The target is a protein from Cyclobacteriaceae annotated as nucleotidyltransferase substrate binding protein like, and the sequence shown may be one domain of it. Its binding site combined helical surface with two loops, and the binder was a 74-residue minibinder. All structures and binding effects described here were computed, and none was measured in a laboratory.

Target sequence: MKSMPPSCEDCFQEFKIALEDLQIFVKQARLRELSESRKRELIANFEVAHELALKVIKSYLKRCGKGPFTGSRDLTVEAFHADLIDDGKAWLDMVIDRIQYNPIYELDKQLEFFENIVKKYTRLLDRFEETMEKILA

Starting binder sequence: SAAARRRRFLRVAERTHKMVVEAVLTPGTTLAEIKRQVDEIAENSGLPPEEIAAIKKQMYAKAERFLWTFDDDQ

A model of the two together, with the target as the first chain:
């Protein structure tokens, strides 16, 4: 039975599952051109994984007595200062890209976001997973 | 026609989304100000009430996701 309020460790386990799902799409994207539907699904999986990463960060920093935080950009800056992430600028780009993303828009305007997920952002999430695995061990 | 109604909905949704994006990225903008502007665009759009409500729900959620405060997690 799923617990009521998730702990930092519970959020981290959910994050790892979401990251594994995203990695499957990214591997496929590197092998061949995905359909528009599959590209949108990849972006959706990235959004889930990134949101869970932010939830892990928020929960961990609250445990450390940090806060209050004002939004995802502020949280990302604080994560960089706390050494939870090592490329603060790229992590801010994730937030900005997600703010700008709208599934109603034509995909061709959003292909740079898709390419960034495949080429850059998923690797940054992998490194975050490694960092948090060590911290929460 | 159904196609014309869909295009009008998408146009209003896009206009509202562009405003939210710009507002979230503007220093000093508050969530309350964004919600007020969303209401103004959607309520003056001429859309049916259920479509107005859908736009508000989606854009409030977008703004709240990226421009929240610590108290929203309690």
């Amino acid at each position: 039975m799923k617990s009521m309020p998730p702990s930092c460790e519970d959020c981290f386990q959910e994050f790892k599952i979401a990251l594994e799902d995203l990695q499957i799409f990214v591997k496929q994207a590197r092998l061949r051109e995905l359909s528009e539907s599959r590209k949108r699904e990849l972006i959706a999986n990235f959004e889930v994984a990134h949101e869970l990463a932010l939830k892990v960060i928020k929960s961990y920093l609250k445990r450390c007595g940090k806060g209050p935080f004002t939004g995802s950009r502020d949280l990302t800056v604080e994560a960089f200062h706390a050494d939870l992430i090592d490329d603060g600028k790229a992590w801010l780009d994730m937030v900005i890209d997600r703010i700008q993303y709208n599934p109603i828009y034509e995909l061709d305007k959003q292909l740079e976001f898709f390419e960034n997920i495949v080429k850059k952002y998923t690797r940054l999430l992998d490194r975050f997973e490694e960092t948090m695995e060590k911290i929460l061990a | 026609s159904a196609a014309a109604r869909r295009r009008r909905f998408l146009r209003v949704a896009e206009r509202t989304h562009k405003m939210v994006v710009e507002a979230v990225l503007t220093p000093g903008t508050t969530l309350a100000e964004i919600k007020r502007q969303v209401d103004e665009i959607a309520e003056n759009s001429g859309l049916p009430p259920e479509e107005i409500a859908a736009i508000k729900k989606q854009m409030y959620a977008k703004a709240e996701r990226f421009l929240w405060t610590f108290d929203d997690d309690q």

At the start, the binder's first helix lay along target I99, Q100, N102 and Y105. Its third helix met target E51 and the stretch from V95 to Y101, while its tail ran beside target residues 68 to 72. Each design was made from the best one so far, called the baseline.

The first design combined E14K, V24L and E43D, and its predicted affinity was much higher. Binder L24 still packed against target I99 but gave up a backbone hydrogen bond to target R73, and neighbouring L25 reached target I96. K14 touched target Y105 as the glutamate had, residue 43 stayed off the interface, and binder H17 lost its contact with Y105. These contacts did not explain so large a gain. All three substitutions entered the baseline.

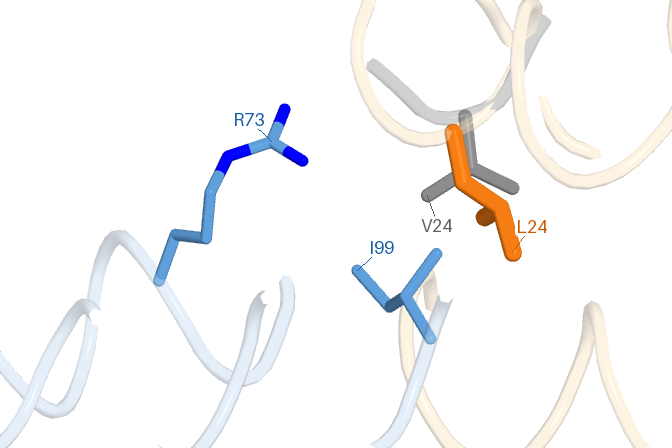
V24L beside target R73 and I99, with the old side chain in gray, the new one in orange and target residues in blue. Dashes in these pictures mark polar contacts in a single prediction; a bond that most other predictions lack is treated as absent in the text.

F66H with T69D was predicted to be advantageous. At the end of the third helix, histidine kept phenylalanine's packing on target R98 and I99 and its backbone hydrogen bond with target S72, then added a second bond to S72. A ring with polar nitrogens plausibly suited this partly polar spot. Binder D69 made no steady contact, while binder W68 gained a backbone bond with target T70. Both substitutions were carried forward.

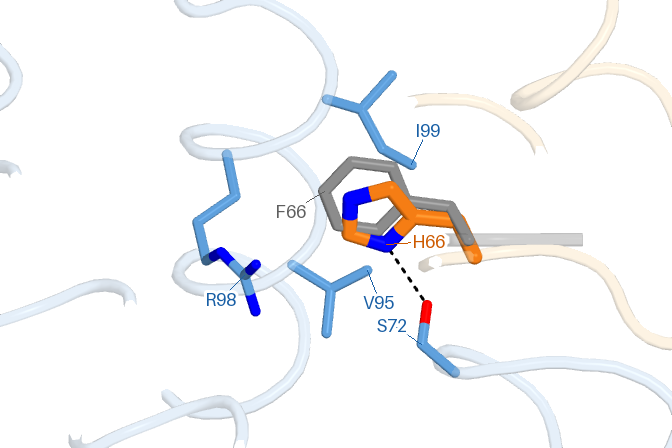
F66H with target S72, V95, R98 and I99.

Predicted affinity rose again with K14M and F70D. In the first helix, lysine had only grazed target Y105 and E106, whereas methionine packed on I104 and Y105, as suits a flexible, nonpolar side chain. Binder residue 70 let go of target P68, so the new packing may have outweighed that loss. This design became the baseline.

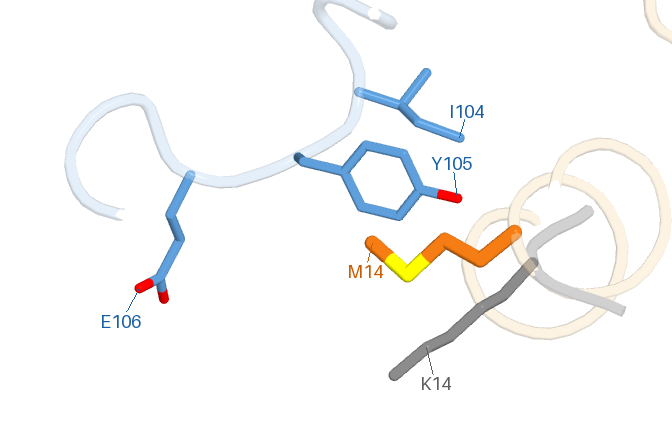
K14M with target I104, Y105 and E106.

H17F and T26I together were expected to reduce affinity. In this baseline, binder H17 packed on target N102 and Y105 and hydrogen-bonded to Y105. Phenylalanine, with no polar ring atoms, touched Y101 and N102 instead, and I26 only brushed target R73. Losing Y105 was a likely cost, and the pair was dropped.

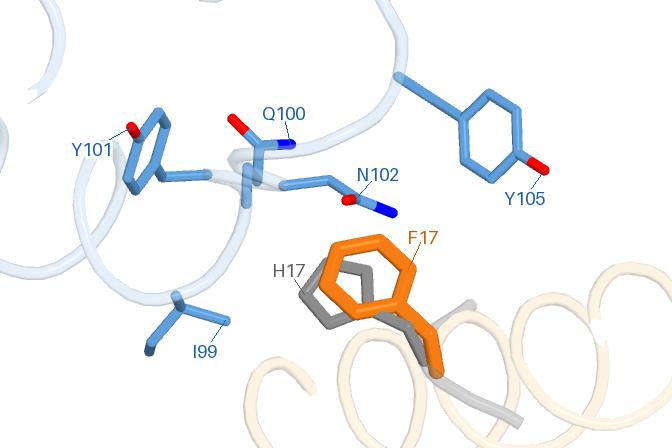
H17F with target I99 through N102 and Y105.

K62F with R65Y was predicted to be severely damaging, and the binder could no longer be placed reliably on the target. Binder K62 had hydrogen-bonded to the backbone of target R98, I99 and Y101, and R65 had packed on target E51. Lysine's amino group suits the exposed carbonyls where a helix ends, and phenylalanine could offer them no such bonds. The baseline stood.

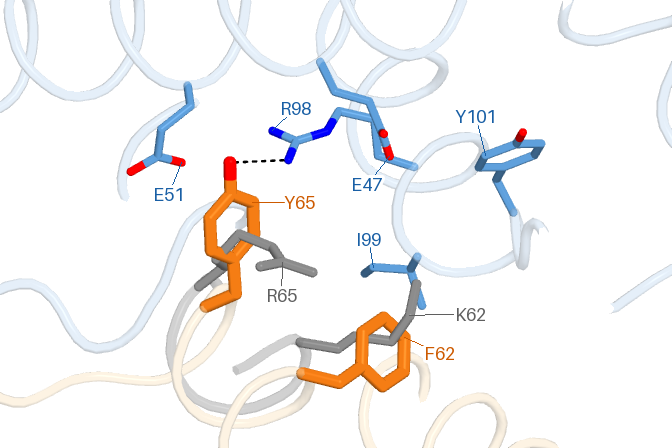
K62F and R65Y with target E47, E51, R98, I99 and Y101.

The design carrying K18F and H66N was expected to be a weaker binder. Asparagine preserved both hydrogen bonds to target S72 but no longer packed on R98, and residue 18 skimmed target Y105 before and after. This suggested that the histidine ring contributed bulk as well as polarity. Neither change was kept.

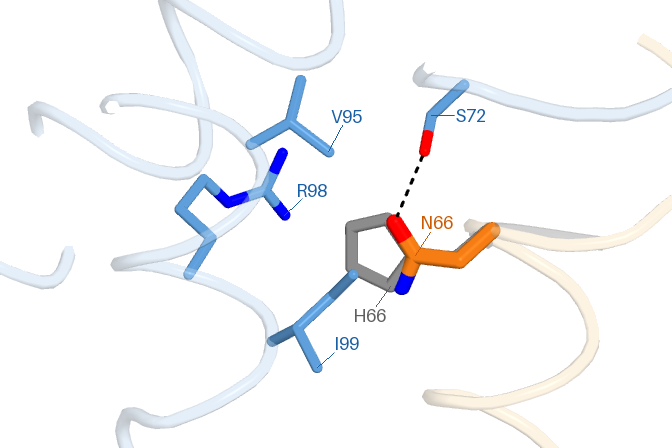
H66N with target S72, V95, R98 and I99.

With M14L, K62E and D73L, predicted affinity was far lower. Glutamate lost all three of the lysine's bonds to the target backbone, consistent with a carboxylate being unable to donate to carbonyls. Binder L14 lost target I104, and replacing binder D73 removed a salt bridge to the target's own K62. Any of these losses could have contributed, and the design was discarded.

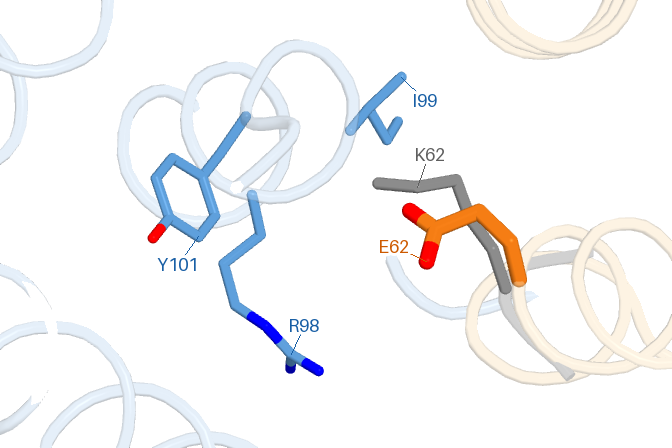
K62E with target R98, I99 and Y101.

A13L plus H66Y was predicted to be damaging. Leucine turned a glancing contact with target I104 into packing. Tyrosine still covered target R98 and I99, but kept only the backbone bond with S72, and binder H17 came away from target Y105. The extra nonpolar contact apparently did not compensate, so the baseline remained.

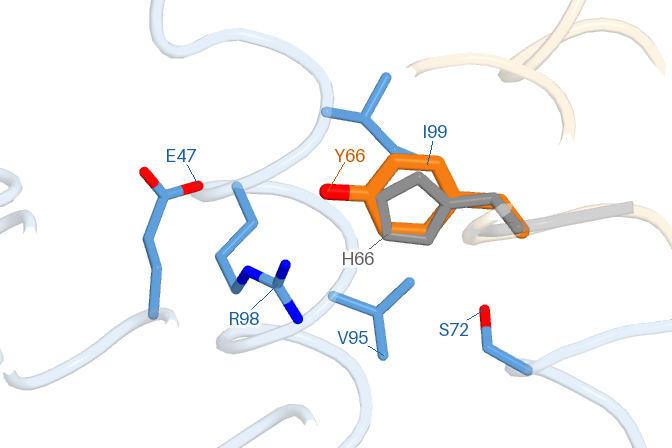
H66Y with target E47, S72, V95, R98 and I99.

L10M, A13M and Q74H were predicted to be tolerated, leaving the outcome about the same. Binder M10 packed on target I104, which leucine had only grazed, while M13 brushed the same loop and H74 brushed target K58. These peripheral additions seemed to offer little net benefit and were not adopted.

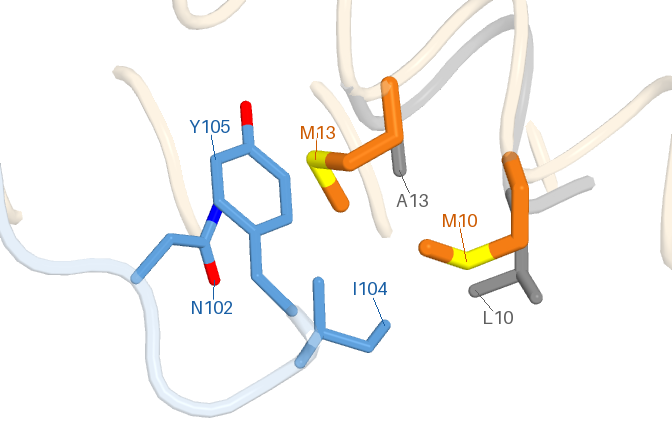
L10M and A13M with target N102, I104 and Y105.

The pairing of H17M and M59S was expected to reduce affinity sharply. Methionine lost the histidine's hydrogen bond and packing with target Y105 and made only slight contact with N102. Serine in the third helix also gave up a light touch on N102. Both changes loosened contact with one target loop, which may explain the drop, and both were set aside.

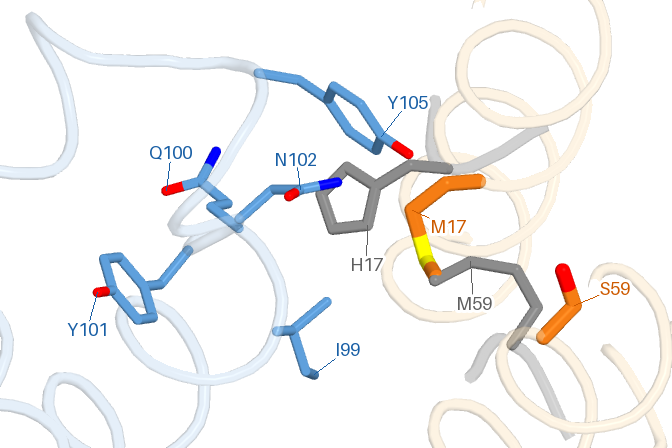
H17M and M59S with target I99 through N102 and Y105.

Predicted affinity was lower for K57R, K62V and H66F. Short, nonpolar valine lost the bonds to the target backbone and merely grazed N102. Phenylalanine kept the packing at binder position 66 but lost the second bond to target S72, and residue 57 remained out of contact. The missing hydrogen bonds were the probable cause, and the baseline was retained.

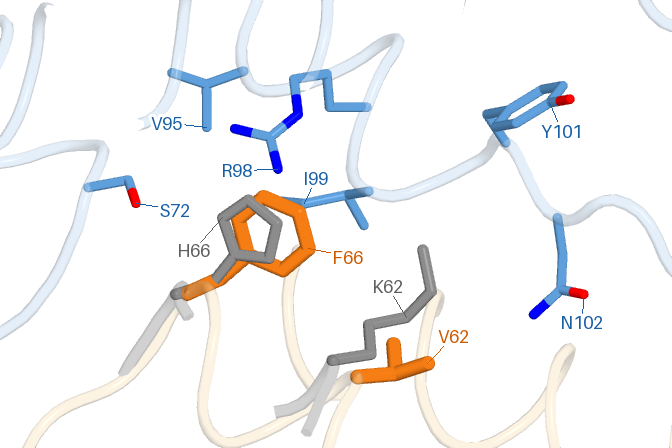
K62V and H66F with target S72, V95, R98, I99, Y101 and N102.

R65K with H66A was also expected to give a weaker binder. Lysine reproduced arginine's packing on target E51 and its closeness to the positive R98. Alanine lost both the R98 packing and the second S72 bond, making it the likelier culprit. The pair was not taken further.

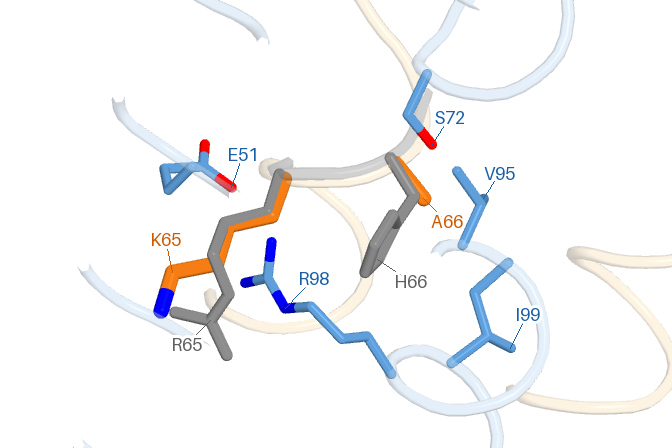
R65K and H66A with target E51, S72, V95, R98 and I99.

M14V and R65E lowered predicted affinity. Binder E65 replaced a like-charge contact with target R98 by a salt bridge, but now sat near the negative E47 and E51, probably trading one repulsion for others. The shorter V14 kept target Y105 and lost I104. The baseline was unchanged.

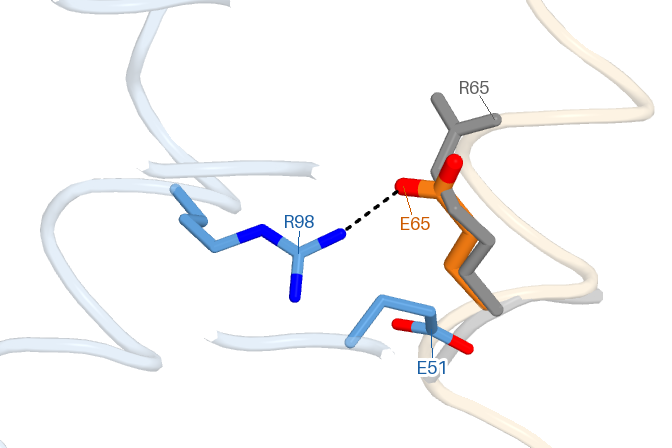
R65E with target E51 and R98.

The combination of L10I, H66F and W68F was predicted to be damaging. Binder F68 kept most of tryptophan's contacts and its backbone bond with target T70, but no longer reached S72. F66 gained packing on target V95 while losing the second S72 bond, I10 made no steady contact, and binder H17 lost target Y105. With the losses spread out, no single cause could be assigned, and none of the three was kept.

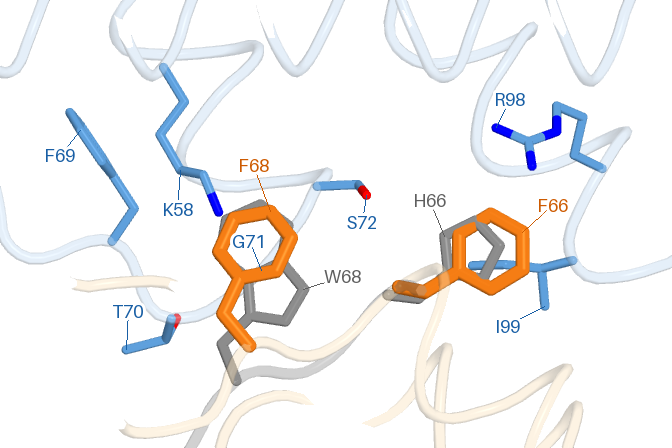
W68F and H66F with target K58, F69 through S72, R98 and I99.

V21K, L67Y and Q74I were expected to make a much weaker binder. K21 still packed on target I99 and Q100, but brought a charge to a partly nonpolar contact, and binder L25 lost I99. Residue 67 grazed target T70 and G71 as before, and I74 gained packing on target K55 and K58. Partial burial of the lysine was a plausible penalty, and the design was dropped.

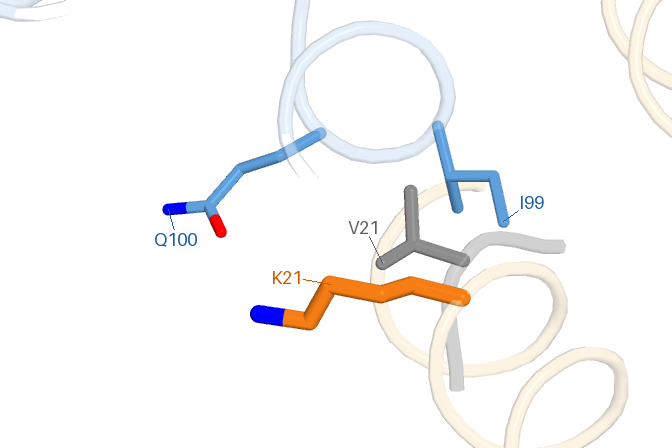
V21K with target I99 and Q100.

For H66K with L67D, predicted affinity was far lower, and no reliable bound arrangement emerged. Lysine replaced the ring that had bridged target S72, R98 and I99, and may have been repelled by R98. Leucine had only lightly touched target T70 and G71. Without a dependable structure, this reading remained tentative, and the baseline stood.

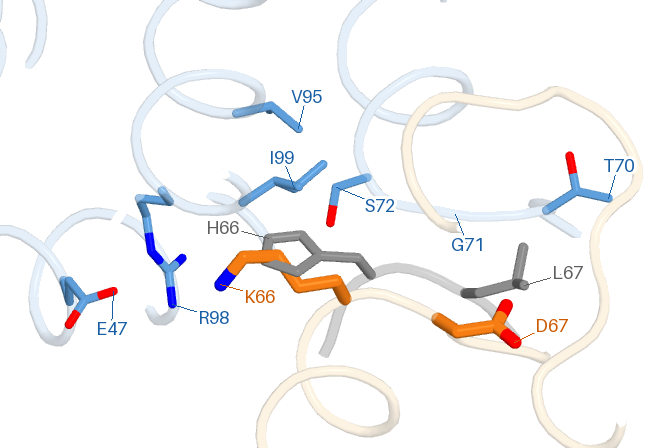
H66K and L67D with target E47, T70, G71, S72, V95, R98 and I99.

The best design overall was therefore the third, carrying E14M, V24L, E43D, F66H, T69D and F70D relative to the start. Its predicted affinity was much higher than the starting binder's, and its interface was modelled with confidence.

Final binder sequence: SAAARRRRFLRVAMRTHKMVVEALLTPGTTLAEIKRQVDEIADNSGLPPEEIAAIKKQMYAKAERHLWDDDDDQ

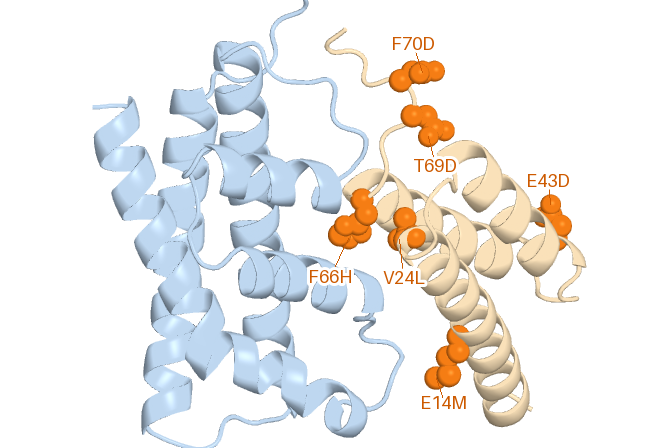
The final complex, with the target in pale blue, the binder in pale orange and side chains that differ from the start as orange spheres.

Because substitutions always came in groups, each positional preference was an inference. In the first helix, the predictions favored methionine at binder position 14 to span target I104 and Y105, histidine at 17 to pack on and hydrogen-bond with Y105, and nonpolar residues at 21, 24 and 25 around target I99. In the third helix, they favored lysine at 62 as a donor to the target backbone, arginine at 65 against target E51, and histidine at 66 to combine packing with hydrogen bonding to target S72. In the tail, the best design kept W68 against the target's F69 to S72 loop, with binder D71 and D73 meeting the target's lysines.

The predictions argued against nonpolar replacements at binder position 17, nonpolar or acidic ones at 62, a positive charge at 21, a negative charge at 65, and any replacement at 66 that gave up the ring or the second bond to target S72.